Engineer: The target is 4a-hydroxytetrahydrobiopterin dehydratase from Moraxella.

Target sequence: MSSLTADQVALQLDTLPNWQQDGNSLIKTYQFADFATAMAFIMRVAFYAESLEHYPTWENYFNTVKVRIGDAKQGAVQSRDVQLAKRMESAAAGFTAQ

Starting nanobody, numbered sequentially along the chain: EVQLVESGGGLVQPGGSLRLSCAASGFISSILAVGWFRQAPGQEREFVALIFTRLPVTDYSDSAKGRFTISRDNAKNTVYLQMNSLKPEDTGVYFCAALTLPLVPGPSPFKVYWGQGTQVTVSS

Predicted structure:
Amino acid sequence: MSSLTADQVALQLDTLPNWQQDGNSLIKTYQFADFATAMAFIMRVAFYAESLEHYPTWENYFNTVKVRIGDAKQGAVQSRDVQLAKRMESAAAGFTAQ
Amino acid sequence: EVQLVESGGGLVQPGGSLRLSCAASGFISSILAVGWFRQAPGQEREFVALIFTRLPVTDYSDSAKGRFTISRDNAKNTVYLQMNSLKPEDTGVYFCAALTLPLVPGPSPFKVYWGQGTQVTVSS
């Protein structure tokens, strides 16, 4: 079973800068120096997402990337939602992000 | 379809160097970026480096920065990973991966093609 309890999610969020829980999803908005950097971030995350077979819902406007991770069908945040969020943080560290 | 063939792996002493190659064929005009990943036994596949095919952008993992250099030769449709100052913890199977724009919609706007991998072993 890969569902996390509310306490487990809270513990994981303590290690994920500016990530928040919204219902059964994890959300964060990234801002980068420019459009090219935002696109580079997206492409690095795409490699991770494909390797995990787990995909974010996201949108990009100029330097901004808004992200939602989570299966609305599930009643709880899944461990792989947290895993993808951690990989997005690792990818963002390679680029200047807020 | 895109096909990727890695080469250049082998056995090397700590402190040594290797140059990996990733030769692309097939629908190569669809390739947006090429990355290198590595996997040690019992571990998850780990990002190493990436390079865009049409933008002057590269990126490296923390463990690769300062030691590894990714580059491309567009005339040969080949991406290289120059690995210097190799350590035993660099041991693993190195995969190249191509991030492409697929012709058919899916759950992602991208599709990733993986090579079969080349073994790198750093041991005395």

Analyst: Structures and effects here are computed, with each mutation judged by a structure predictor's interface score and nothing measured in a lab.

Engineer: What does P107E, in the binder's CDR3, do?

Analyst: Its predicted effect is negative. Proline rests against the target's Y55, whereas the glutamate mutant cannot be placed reliably. A flexible, charged side chain may be a poor partner for that aromatic ring. The starting sequence remains the working design.

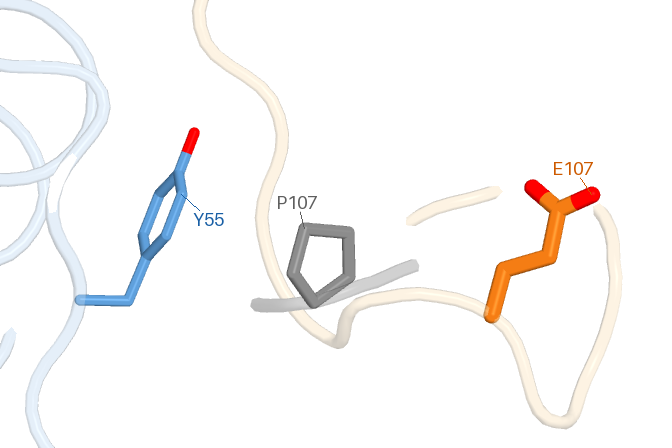
P107E is laid onto the earlier pose, with the old side chain gray, the new one orange and target Y55 blue. Each close-up shows one of several predicted models, with close polar atoms joined by dashes; a bond that most other predictions lack is treated as absent in the text.

Engineer: And L50F, in CDR2?

Analyst: That mutant is inferior by the score, so leucine stays. L50 lies against the target's R44, whose long hydrocarbon stem can take nonpolar packing. Phenylalanine may be too bulky there, though there is no dependable pose to confirm it.

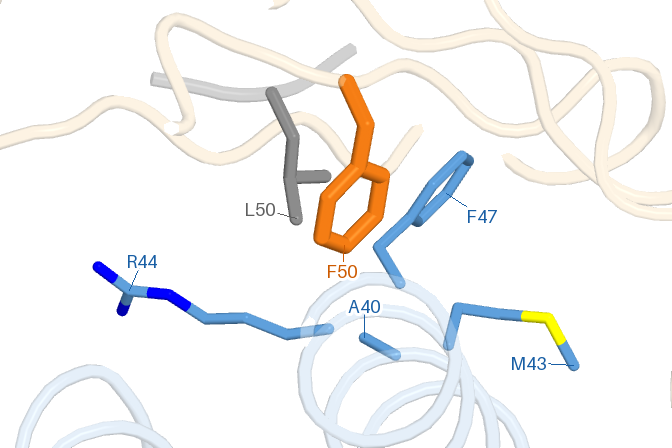
L50F is shown with target A40, M43, R44 and F47.

Engineer: What about F52L, in the same loop?

Analyst: It is predicted to be advantageous and joins the working design. Leucine touches the same helical target residues as phenylalanine: M39, A40 and M43. The gains are nearby, as binder A33 reaches target M43 and binder L55 reaches target A36 and M39, although binder F37 leaves target Y48. The smaller side chain probably lets its neighbors settle closer.

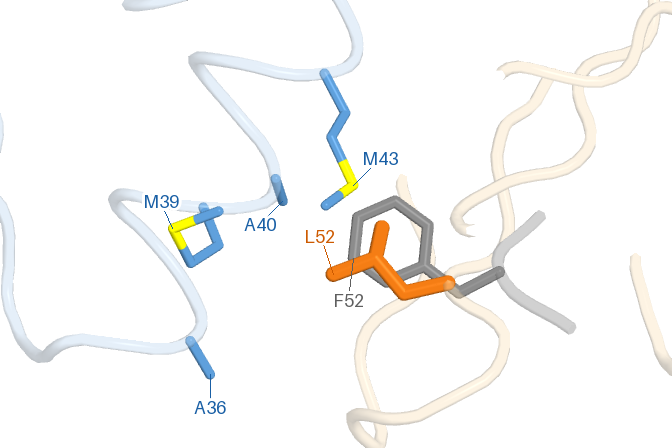
F52L is shown with target A36, M39, A40 and M43.

Engineer: How does P107A fare in CDR3?

Analyst: It is predicted to be tolerated, scoring about the same, and is not carried forward. Alanine gives up proline's contact with target Y55, and binder L50 loses target F47. The proline contact therefore seems dispensable, suggesting that glutamate brings a problem of its own, perhaps its charge.

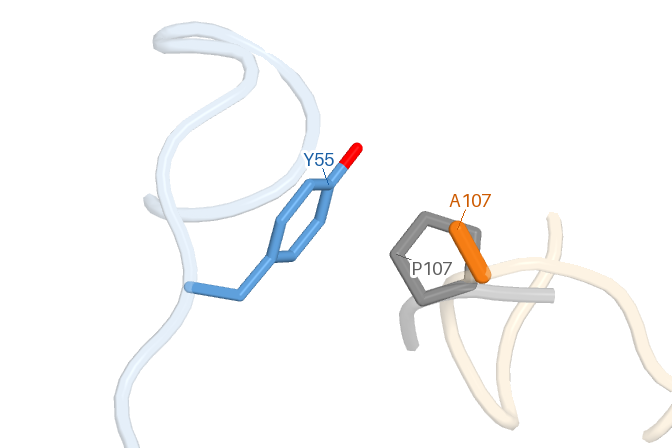
P107A is shown beside target Y55.

Engineer: Further along CDR3, what happens with F110L?

Analyst: The predicted effect is negative, and F110 stays. Its ring sits on target I42 and A46, while leucine only grazes A46 and E50. Binder L50, L52 and P107 also lose target F47, A40 and Y55 respectively, so the ring may help seat both loops.

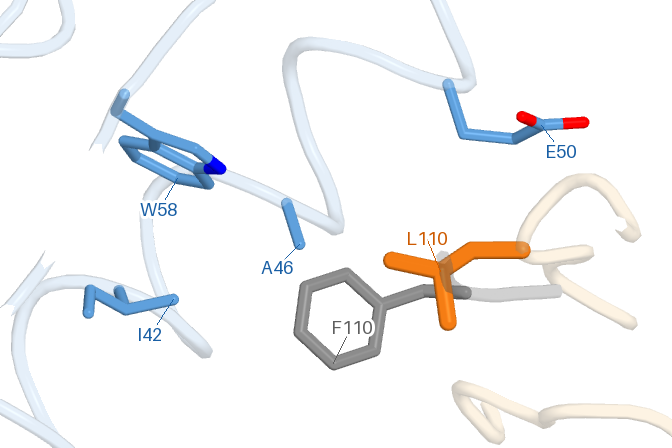
F110L is shown with target I42, A46, E50 and W58.

Engineer: What about L55F/S108W, changing CDR2 and CDR3 together?

Analyst: This mutant is superior by the score, and both mutations enter the working design. Binder F55 keeps leucine's contacts with target A36 and M39 and adds F35. Binder W108, like serine, hydrogen-bonds to target E50 and touches Y55, but also covers A46, A49, P56 and W58. Binder P107 loses target Y55. Both larger rings plausibly bury more nonpolar surface, but this pair cannot show how the credit divides.

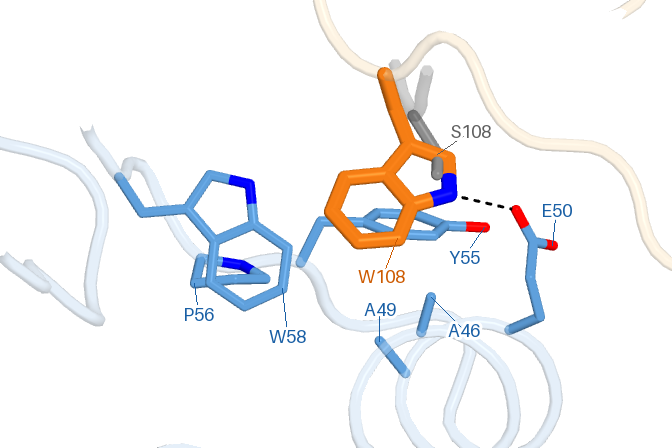
S108W is shown with target A46, A49, E50, Y55, P56 and W58.

Engineer: What does L50W do in CDR2?

Analyst: It is predicted to be severely damaging and is dropped. Leucine now lies against target R44 and F47, and with tryptophan no trustworthy pose emerges. Together with L50F, this suggests too little room for an aromatic ring.

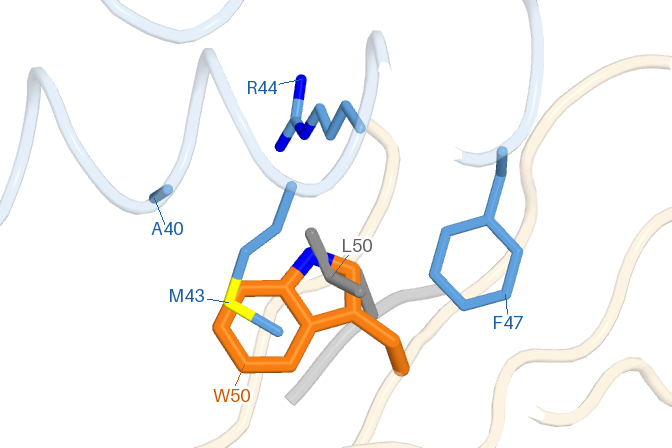
L50W is shown with target A40, M43, R44 and F47.

Engineer: And F55T/A97L, in CDR2 and CDR3?

Analyst: The pair is far inferior by the score, so neither is kept. Small, polar threonine makes no lasting contact where phenylalanine covers target F35, A36 and M39. Binder L97 touches target F47 just as alanine does. Binder V57 loses target A36 and binder V112 loses target F47, while the binder's own F47 gains target Y48. Either the missing ring or crowding by leucine could be responsible.

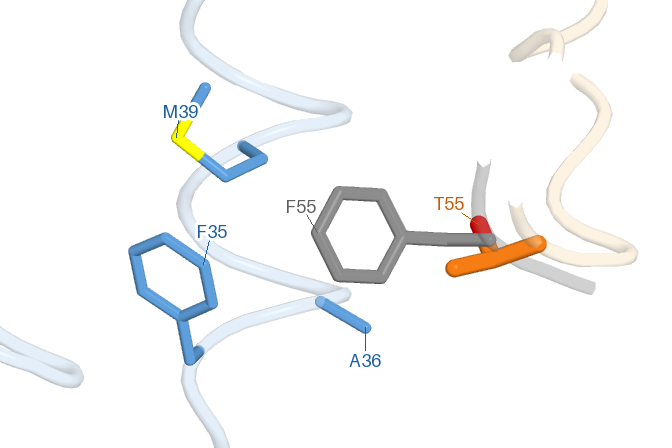
F55T is shown with target F35, A36 and M39.

Engineer: How about G35M, in CDR1?

Analyst: The predicted effect is negative, and glycine stays. Glycine only brushes target F47, whereas methionine presses against both R44 and F47, and binder L50 loses its contact with the latter. The added side chain may compete for space that its neighbor already uses.

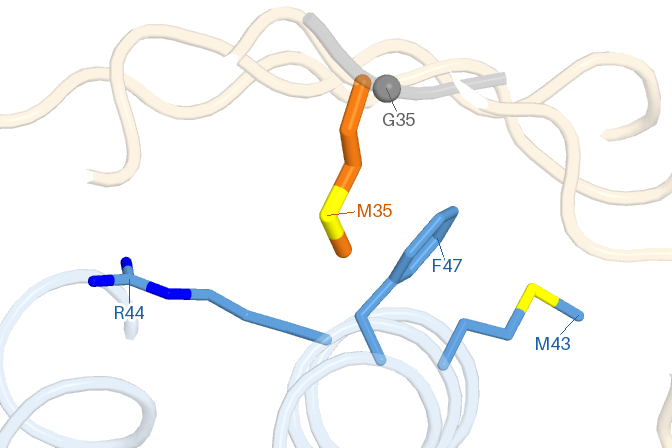
G35M is shown with target M43, R44 and F47.

Engineer: What comes of F110S in CDR3?

Analyst: A strongly negative predicted effect, so the working design stands. The ring's packing against target I42 and A46 disappears, and serine finds no stable partner. Binder W108 also loses target A46 and A49, and binder L50 loses target F47. F110 seems to support the neighboring tryptophan as well as covering the helix itself.

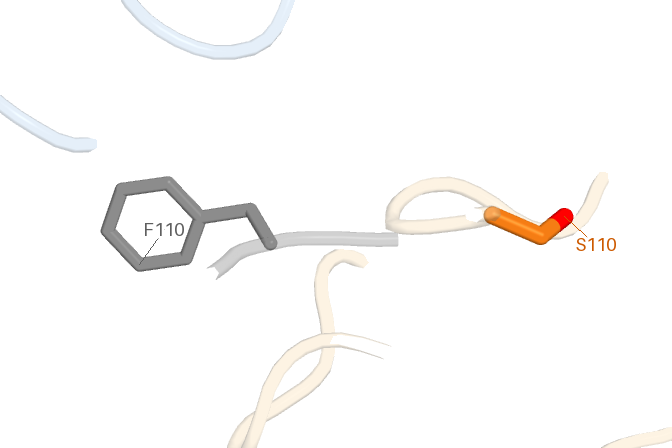
F110S is shown with the old binder laid onto the new pose.

Engineer: What if L52F restores the original CDR2 residue?

Analyst: The reversal is predicted to be highly damaging, so L52 remains. Phenylalanine keeps target A40 and M43 but trades M39 for R44. Binder A33 loses target M43, and binder F55 loses target F35 and A36, although binder F47 gains target Y48. This supports the idea that a ring here holds its neighbors off the helix.

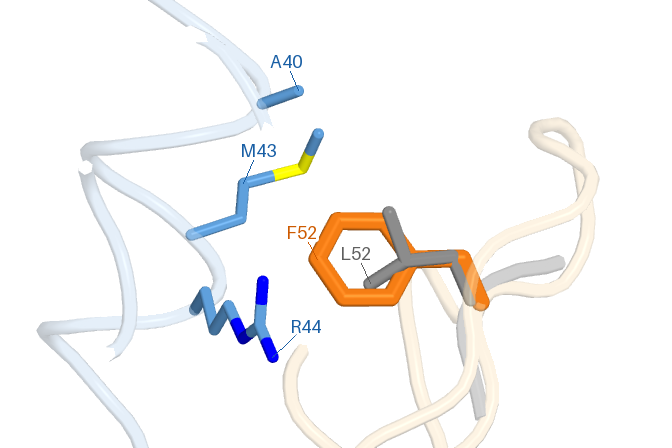
L52F is shown with target A40, M43 and R44, the old binder laid onto the new pose.

Engineer: How does F110I compare, in CDR3?

Analyst: It is much inferior by the score and is set aside. Isoleucine retains target A46 but misses I42, while binder W108 loses target A49 and binder L50 loses target F47. Being hydrophobic is apparently not enough, and the ring's reach or flat shape probably matters.

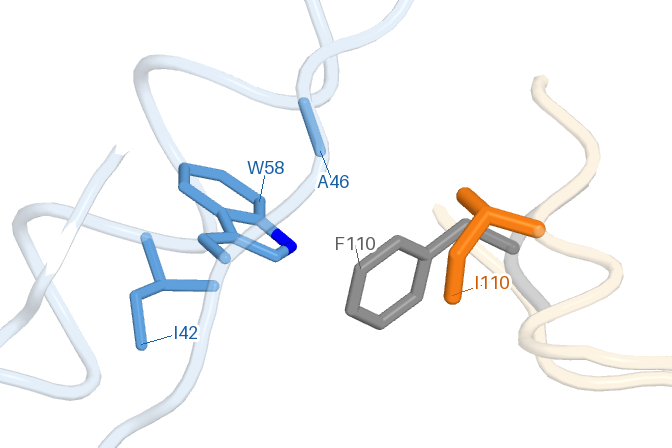
F110I is shown with target I42, A46 and W58.

Engineer: And L99M, also in CDR3?

Analyst: The predicted effect is positive, and M99 enters the working design. Both side chains meet target M43, A46 and F47. Binder F110 gains target M43, while binder L50 loses target F47 and binder F55 loses target M39. Flexible, unbranched methionine may fit more comfortably, but the contacts alone do not explain the gain.

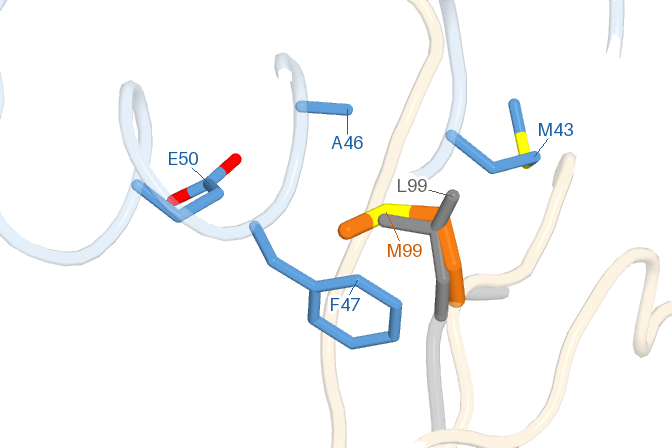
L99M is shown with target M43, A46, F47 and E50.

Engineer: What does G35Q do in CDR1?

Analyst: It is predicted to be very damaging and is not kept. Where glycine just skims target F47, glutamine hydrogen-bonds to the backbone of target M43, but binder L52 loses target M39. As with methionine, a long side chain here seems to disturb nearby packing, and the new bond does not compensate.

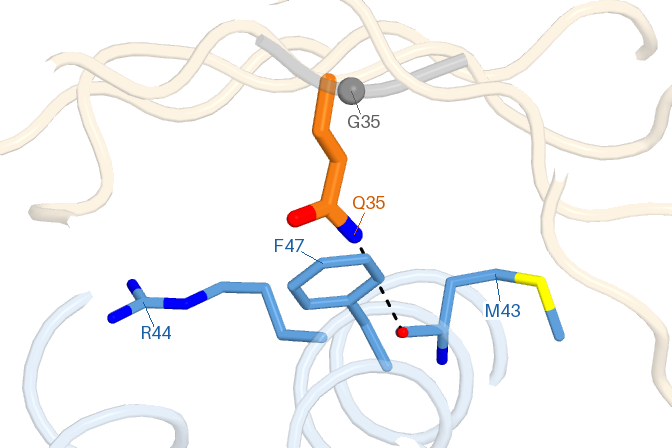
G35Q is shown with target M43, R44 and F47.

Engineer: What about F110I now that M99 is present?

Analyst: Again the predicted effect is strongly negative, and phenylalanine stays. The ring now spans target I42, M43 and A46, while isoleucine makes only glancing contact with A46 and E50. M99 evidently cannot make up for the lost ring.

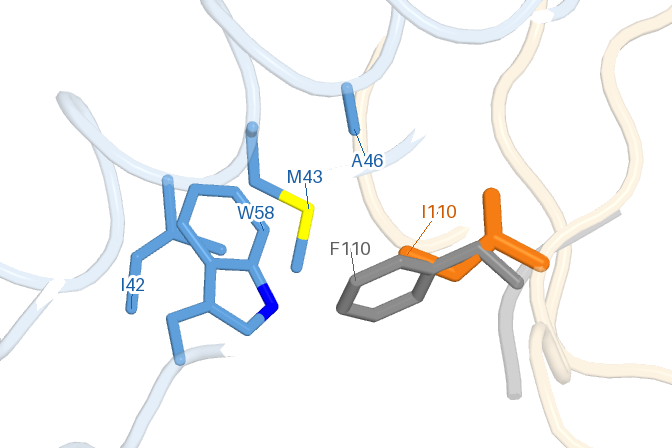
F110I is shown with target I42, M43, A46 and W58.

Engineer: How does W108M fare, in the same loop?

Analyst: By the score it is far inferior, so tryptophan is retained. Methionine holds target A46 and Y55 but gives up A49, P56, W58 and the hydrogen bond to E50. This isolates position 108 as important, probably because the broad indole covers a patch that a slender chain cannot.

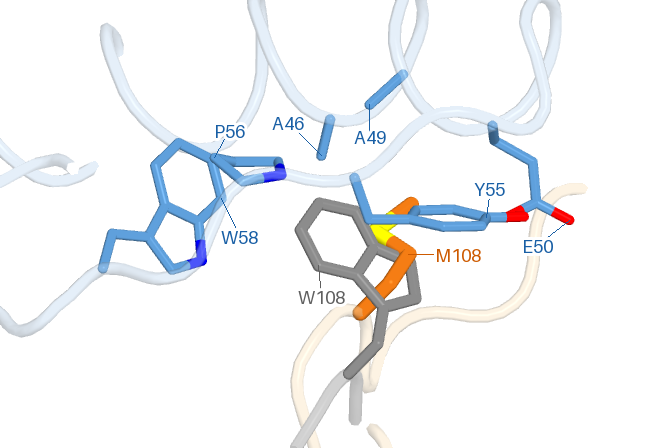
W108M is shown with target A46, A49, E50, Y55, P56 and W58.

Engineer: And M99L/V112A, both in CDR3?

Analyst: That combination is predicted to be damaging, and the working design is unchanged. Leucine meets the same target residues as methionine, but binder F110 loses target M43 as binder F55 regains target M39. Shortening V112 to alanine keeps target E50 and loses target F47. Undoing L99M probably contributes, and the share due to V112A is unknown.

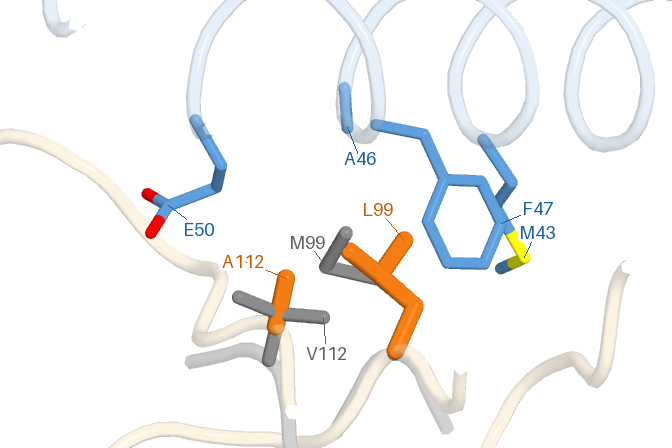
M99L/V112A is shown with target M43, A46, F47 and E50.

Engineer: What happens with L50S/L52D in CDR2?

Analyst: The predicted effect is large and negative, so both leucines stay. At position 50, the contact shifts from target R44 to F47. Aspartate at 52 loses target M39 and scarcely reaches A40 and M43. Binder A33 and M99 both lose target M43, with A33 moving to target F47. Binder V57 shifts from target A36 to A40, and binder D59 adds packing against target R44. A charge facing nonpolar residues is a plausible cause, though neither mutation is isolated.

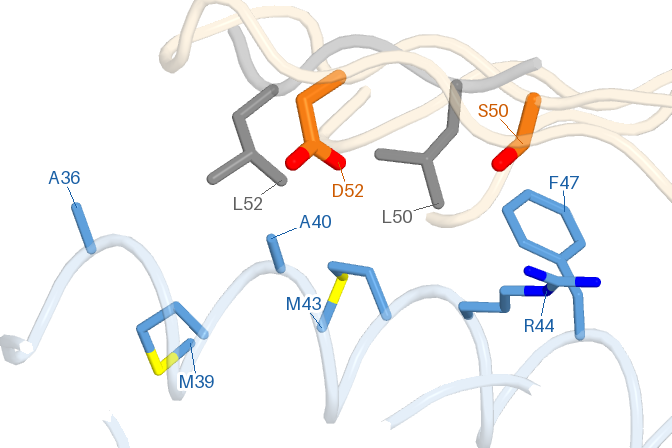
L50S/L52D is shown with target A36, M39, A40, M43, R44 and F47.

Engineer: Which design is best overall?

Analyst: The one carrying F52L/L55F/L99M/S108W. It is far superior to the start by the score, and its predicted interface is moderately confident.

Its sequence is: EVQLVESGGGLVQPGGSLRLSCAASGFISSILAVGWFRQAPGQEREFVALILTRFPVTDYSDSAKGRFTISRDNAKNTVYLQMNSLKPEDTGVYFCAAMTLPLVPGPWPFKVYWGQGTQVTVSS

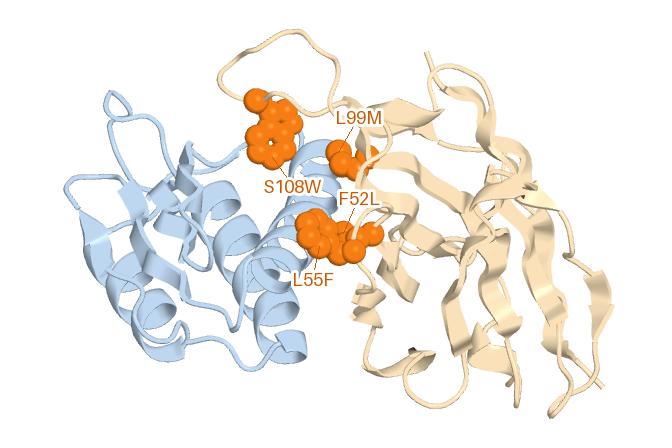
The final complex has the target in pale blue, the binder in pale orange and the changed side chains as orange spheres.

Engineer: What does this target want from a binder?

Analyst: The predictions favor closely fitted nonpolar cover along the target's helical face from F35 to E50, extending to Y55, P56 and W58. In the binder's CDR3, that means tryptophan at 108 for the broad patch beside target E50, phenylalanine at 110 over target I42, M43 and A46, and methionine rather than leucine at 99. In CDR2 they favor leucines at 50 and 52. Phenylalanine at 55 and valine at 112 belong to the best design, but neither position is changed alone. Salt bridges from binder E44 to target R87 and binder D59 to target R44 appear in both the starting and final models, with their importance untested.

The predictions disfavor aromatic rings at binder positions 50 and 52, long side chains in place of G35, smaller residues at 108 or 110, glutamate at 107, and the polar pair L50S/L52D. They tend to favor side chains that let their neighbors pack too, since a new contact alone does not ensure a better score.